The target is the ATP-dependent Clp protease proteolytic subunit from Fusobacterium necrophorum.

Target sequence: MEKGRDVFLMESITIETSKRIIQELISLDKEEGEITLYLGSPGGNTNEGFAIYDVIKHLKNKVTCIVTSRANSMASIILQAASTRKIHKHAHIYIHETMVAYTNNEKFKKEDLEEQRDNILRWNEWMVNIYSERTNVSKEGLKNWLKKETCLYAEEALKYGFVDEII

Starting binder sequence: MRIEDLDDGEEVEVDNEDALDDEEAAEFLEEAREKAREVARESNSEFRIIFRPDPDGPDGGRVYEILIRFSEPD

Every structure here, and every gain, loss or lack of change, is a computed estimate rather than a measurement.

## Variant 1: K35Y

The swap K35Y is predicted to leave binding about the same. In the binder's second helix, tyrosine lies against target F108 and K110 just as lysine does, so the ring finds no new partner. The starting design remains the template, the best design so far, on which each variant is built and against which it is judged.

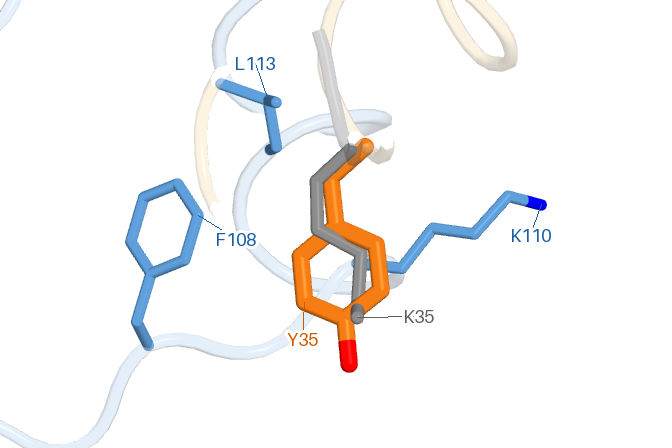
K35Y beside target F108, K110 and L113, with the old side chain gray, the new one orange and target residues blue. Each close-up shows one of several predicted models, with close polar atoms joined by dashes; the text counts only contacts that most of the models share.

## Variant 2: V39W+Y64K+E65Y

V39W+Y64K+E65Y is predicted to impair binding severely and is discarded. In the template, helix residue V39 sits among target K110, L113, E114 and R117. On the binder's third strand, Y64 pairs its backbone with target N104, and E65 touches target A101. The variant cannot be placed reliably on the target. Tryptophan may be too bulky for position 39, but the strand swaps could also be responsible.

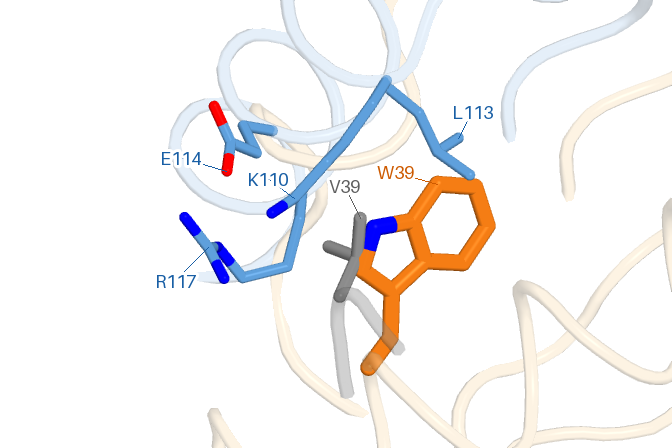
V39W laid onto the template's pose, with target K110, L113, E114 and R117.

## Variant 3: E31R+I68M+F70M

With E31R+I68M+F70M, the modelled interface deteriorates sharply, so the template stands. Its helix residue E31 touches target F108. On its third strand, I68 meets target Y102, F108 and L113, while F70 meets target L113, R117 and I120. Flexible methionines may fill this largely hydrophobic patch less well than branched and aromatic side chains, although the variant yields no dependable structure to confirm this.

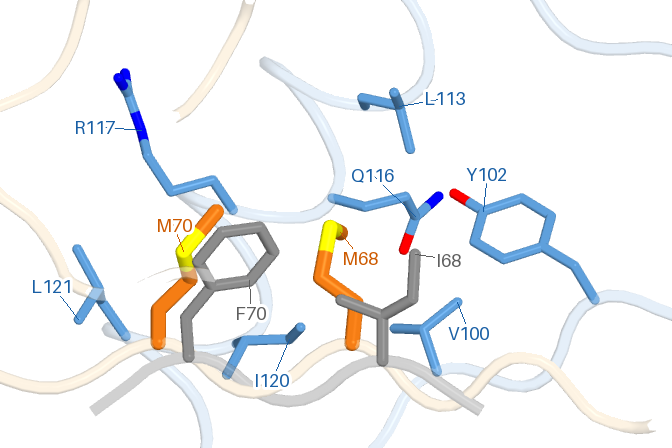
I68M and F70M near target V100, Y102, L113, R117 and I120.

## Variant 4: K35Y+V39I+S45D

K35Y+V39I+S45D is predicted to strengthen binding and becomes the template. Binder loop residue S45 only grazes target R117, whereas D45 forms a salt bridge with it. Binder Y35 reaches target K109 as well as F108 and K110. Binder I39 keeps valine's neighbours but loses a backbone hydrogen bond to target R117. Elsewhere in the binder, I50 gains contact with target M99, while E31, S43 and I68 give up some packing. The new charge pair and larger isoleucine are plausible contributors, but neither is tested alone.

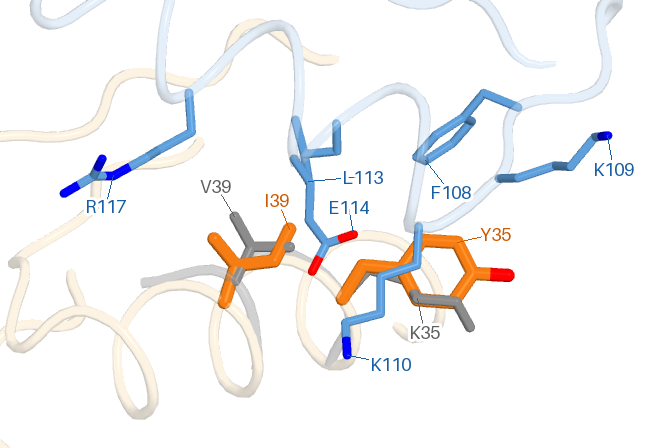
V39I and K35Y with target F108, K109, K110, L113, E114 and R117.

## Variant 5: Y35K+Y64F+L67R

Y35K+Y64F+L67R is predicted to weaken binding greatly and is dropped. No trustworthy complex emerges. In the template, Y35 rests on target F108, K109 and K110, Y64 on target N104, and strand residue L67 on target M99 and A101. Putting a charged arginine against that last, nonpolar surface is a likely cost, though it cannot be separated from the other swaps.

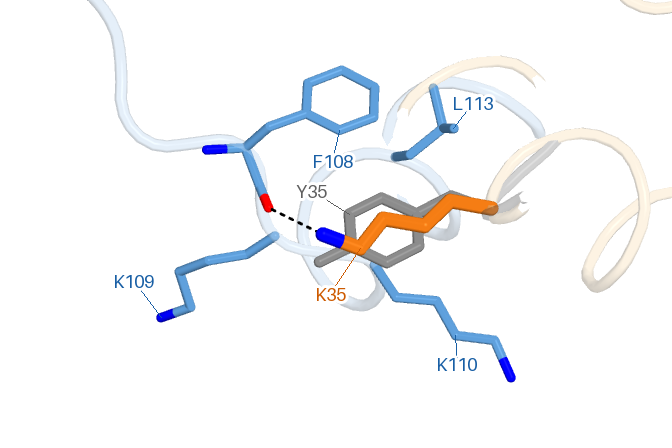
Y35K beside target F108, K109, K110 and L113.

## Variant 6: D22S+E34R+R62G

The modelled interface for D22S+E34R+R62G deteriorates badly, and the template is retained. Binder D22, in a loop, and E34, in the second helix, have no lasting target contact, while loop residue R62 makes a backbone hydrogen bond to target N104. The variant's placement is uncertain, and these sparse contacts do not explain the loss.

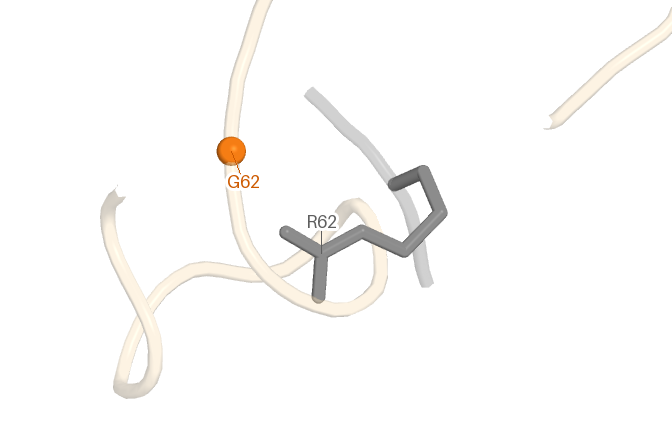
R62G laid onto the template's pose, with no target residue close enough to be drawn.

## Variant 7: Y35V+I66Q+E72R

Y35V+I66Q+E72R is predicted to impair binding heavily and is set aside. The swaps remove the binder ring that covers target F108, K109 and K110, place a polar residue where the third strand pairs with target Y102, and bring a positive charge near target K147. Each could hurt, but without a credible model of the complex the cause stays open.

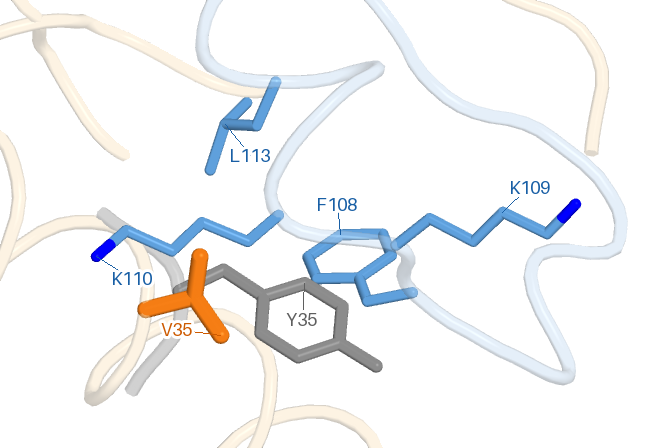
Y35V with target F108, K109, K110 and L113.

## Variant 8: F28L

On its own, F28L is predicted to weaken binding. From the binder's second helix, phenylalanine spans target Y102, T103, N104 and F108. Leucine reaches only F108 of these, and binder I50 also loses contact with target M99. Hydrophobicity alone therefore seems insufficient here, with the breadth of the ring probably mattering too. The template keeps F28.

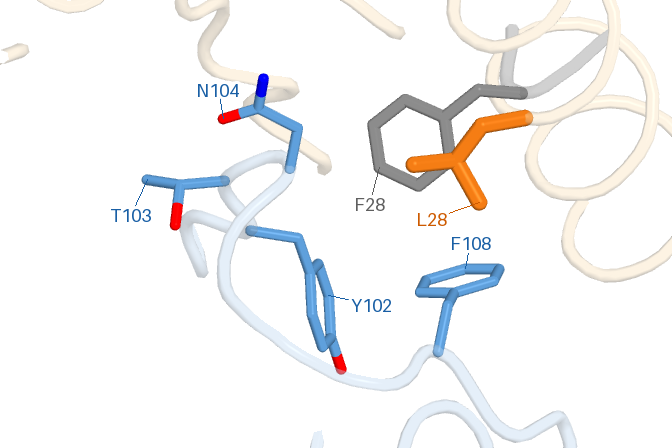
F28L facing target Y102, T103, N104 and F108.

## Variant 9: E38D+R48Y+E72V

Under E38D+R48Y+E72V, the modelled interface deteriorates drastically, and the swaps are rejected. In the template, helix residue E38 forms a salt bridge with target K110, second-strand residue R48 forms one with target E149, and loop residue E72 only brushes target K147. Losing arginine's charge pair may matter, but the variant has no well-defined position from which to judge.

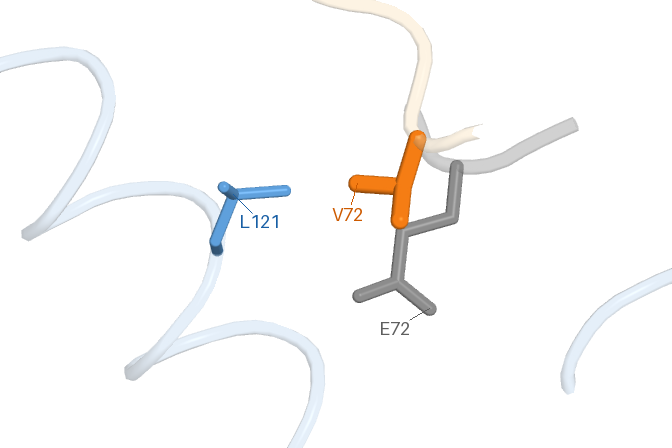
E72V near target L121.

## Variant 10: E38D

E38D alone is predicted to leave binding essentially unchanged, so the template keeps E38. The shorter aspartate holds the salt bridge to target K110 but no longer packs against it. Binder E42 loses its own bridge to that lysine, and binder I50 parts from target M99. This tolerance suggests that the loss in variant 9 involves R48Y, E72V or the combination of swaps.

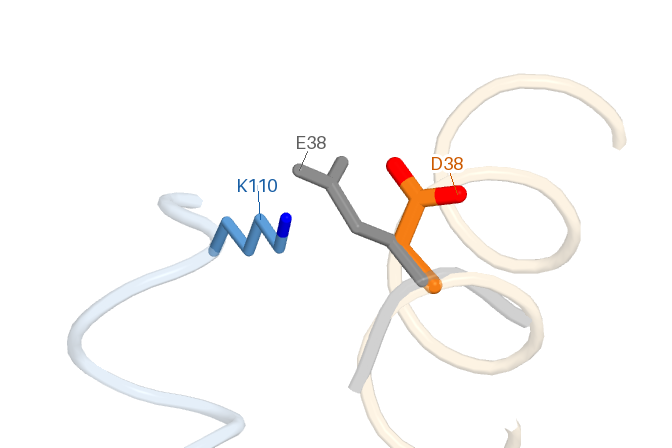
E38D next to target K110.

## Variant 11: I66V

I66V is predicted to improve binding and enters the template. Both residues hydrogen-bond backbone to backbone with target Y102, but valine also packs against it. Binder S71 meanwhile loses a hydrogen bond to target E97. Valine retains the beta branching that suits a strand, and its smaller size may let it settle more snugly against the tyrosine.

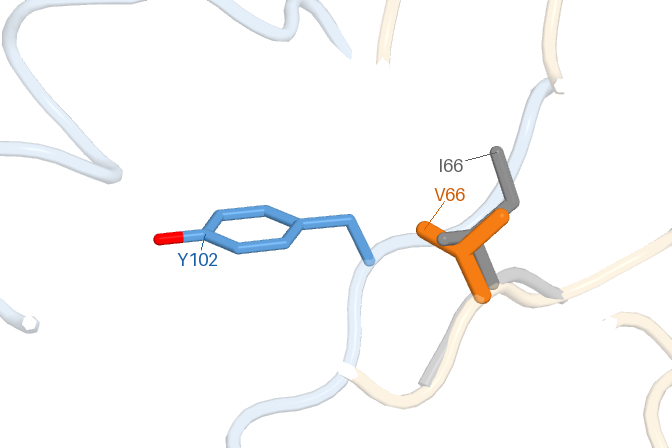
I66V beside target Y102.

## Variant 12: Y35E

Y35E is predicted to impair binding, and tyrosine stays. Glutamate still touches target F108 and K110, but misses K109 and forms no salt bridge with either lysine. Target F108 gains binder E31 as a neighbour but loses binder F28, and binder I50 leaves target M99. Despite the positive charges nearby, position 35 appears to favor nonpolar surface, which a tyrosine ring or lysine's long stem supplies better than glutamate.

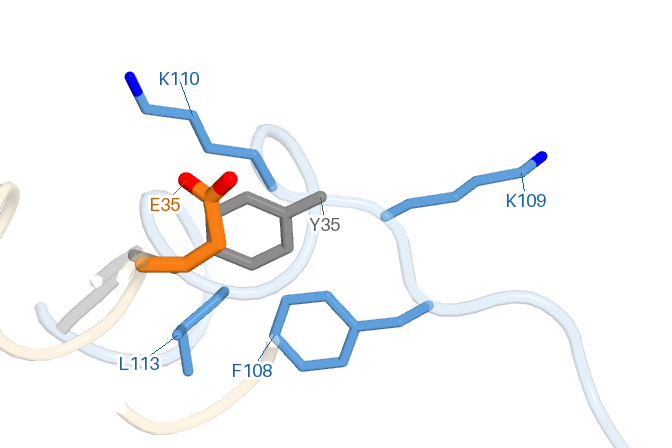
Y35E with target F108, K109, K110 and L113.

## Variant 13: D15E+E42R+S43H

With D15E+E42R+S43H, the modelled interface improves, and all three swaps pass into the template. Near the end of the binder's second helix, E42 pairs with target K110 but sits close to the like charge of target E114. R42 instead forms a salt bridge with that glutamate. Where binder S43 scarcely reaches target R117, H43 leans on it and hydrogen-bonds to target E114. Binder E31 also regains target F108, while loop position 15 has no steady contact before or after. Better polar matching probably explains the gain, though no swap is isolated.

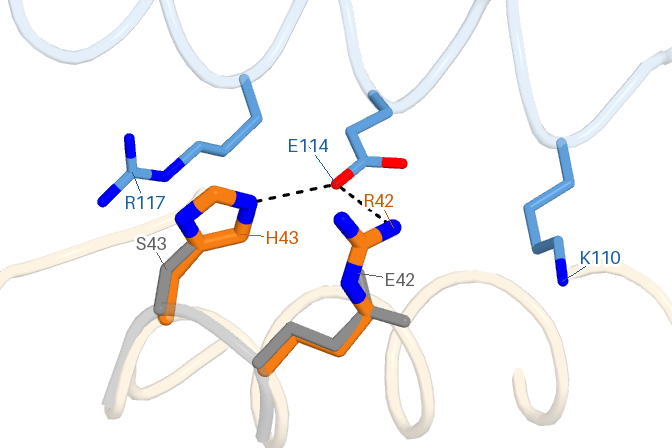
E42R and S43H with target K110, E114 and R117.

## Variant 14: N44G+R62G+V63I

N44G+R62G+V63I makes little difference to predicted binding and is not adopted. All three lie in binder loops. Position 44 stays off the interface, and I63 touches target N105 where valine touches target T103. G62 preserves the hydrogen bond to target N104, which needs only the binder's backbone. R62G is thus tolerated here, making it a doubtful sole cause of the loss in variant 6.

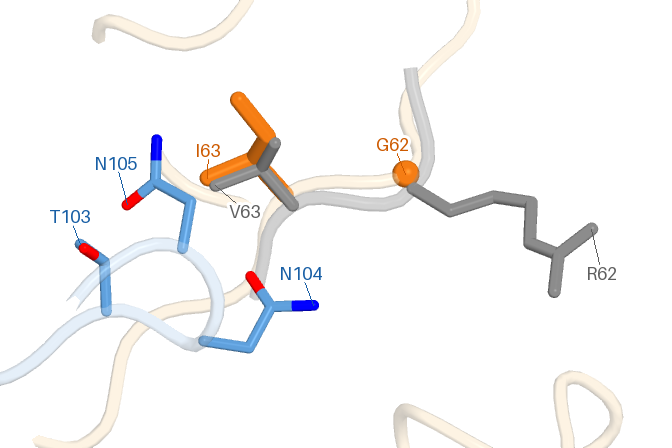
V63I and R62G near target T103, N104 and N105.

## Variant 15: N16D

For N16D, predicted binding holds about level, and the template is unchanged. Neither residue at this binder loop position makes steady contact with the target, so the added charge has no evident partner.

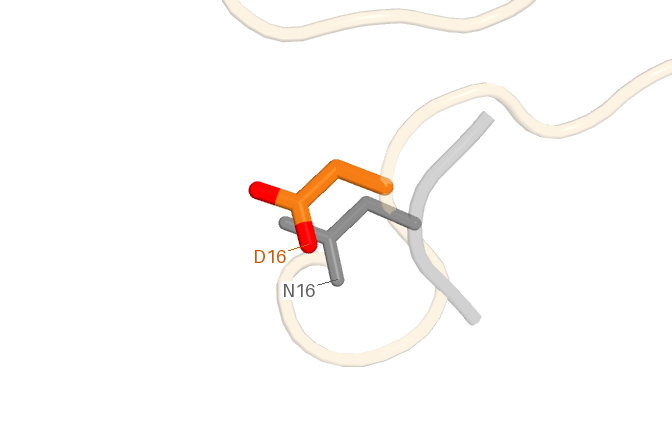
N16D, with no target residue near enough to be drawn.

## Variant 16: E65K+F70M+S71M

E65K+F70M+S71M is predicted to weaken binding severely and is discarded. Along the template's third strand, E65 touches target A101 and T103, F70 rests on target L113 and R117, and S71 hydrogen-bonds to target E97. The variant lacks a reliable bound arrangement. F70M also appears in variant 3, hinting that the ring matters, but other swaps accompany it both times.

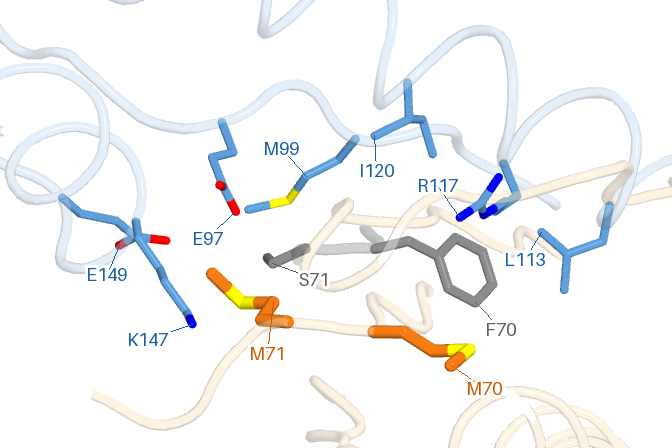
F70M and S71M laid onto the template's pose, near target E97, M99, L113, R117, I120 and K147.

## Variant 17: F28Y+I39V+V66I

With F28Y+I39V+V66I, the modelled interface deteriorates greatly, so the template stands. Binder Y28 hydrogen-bonds to the backbone of target T103 and N104, but it no longer packs against target Y102, and neither does binder I66. Binder V39 loses target K110. Added packing, by binder H43 against target E114 and binder I68 against target Y102 and F108, does not compensate. Undoing the favorable I66V probably contributes, while the shares of the other swaps are unknown.

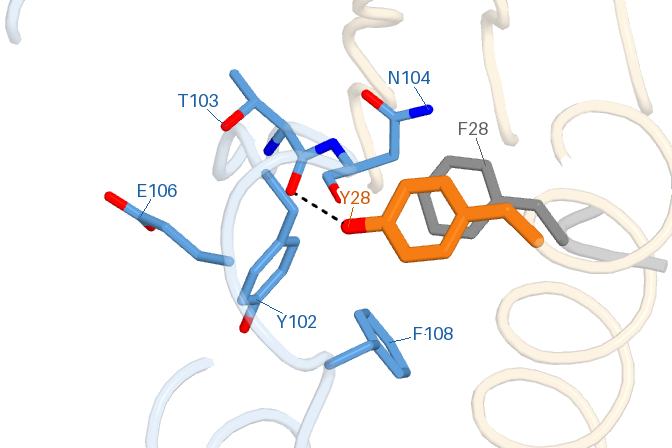
F28Y among target Y102, T103, N104, E106 and F108.

## The resulting design

The best design overall is variant 13, which carries D15E+K35Y+V39I+E42R+S43H+S45D+I66V and is predicted to bind far better than the starting design.

Final binder sequence: MRIEDLDDGEEVEVENEDALDDEEAAEFLEEAREYAREIARRHNDEFRIIFRPDPDGPDGGRVYEVLIRFSEPD

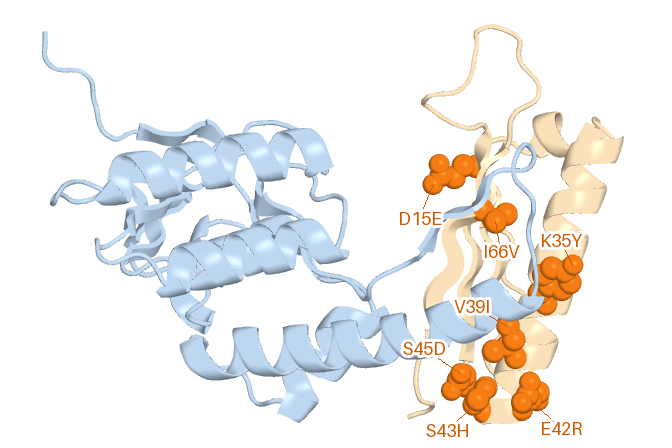
The whole final complex, with the target pale blue, the binder pale orange and side chains that differ from the start as orange spheres.

The predictions favor a binder that lays a strand alongside the target and covers the adjoining surface with a helix. Binder positions 64, 66 and 68 pair their backbones with target N104, Y102 and V100. Compact valine is preferred to isoleucine at 66, and hydrophobic L67, I68 and F70 seem worth keeping, although they are only changed in combinations. On the helix, the models favor phenylalanine at 28 against target Y102 and F108, ample nonpolar surface at 35 and, less certainly, a medium-sized branched residue at 39.

Around this core, the favored design matches the target's charges and polar groups. Binder R42 and H43 face target E114, binder D45 faces target R117, binder R48 faces target E149, and either acidic residue at 38 suits target K110. The clearest swaps to avoid are leucine at 28 and glutamate at 35. Combinations that put tryptophan at 39, tyrosine at 28, or polar or flexible residues in place of the strand's hydrophobic ones also fare poorly in the predictions.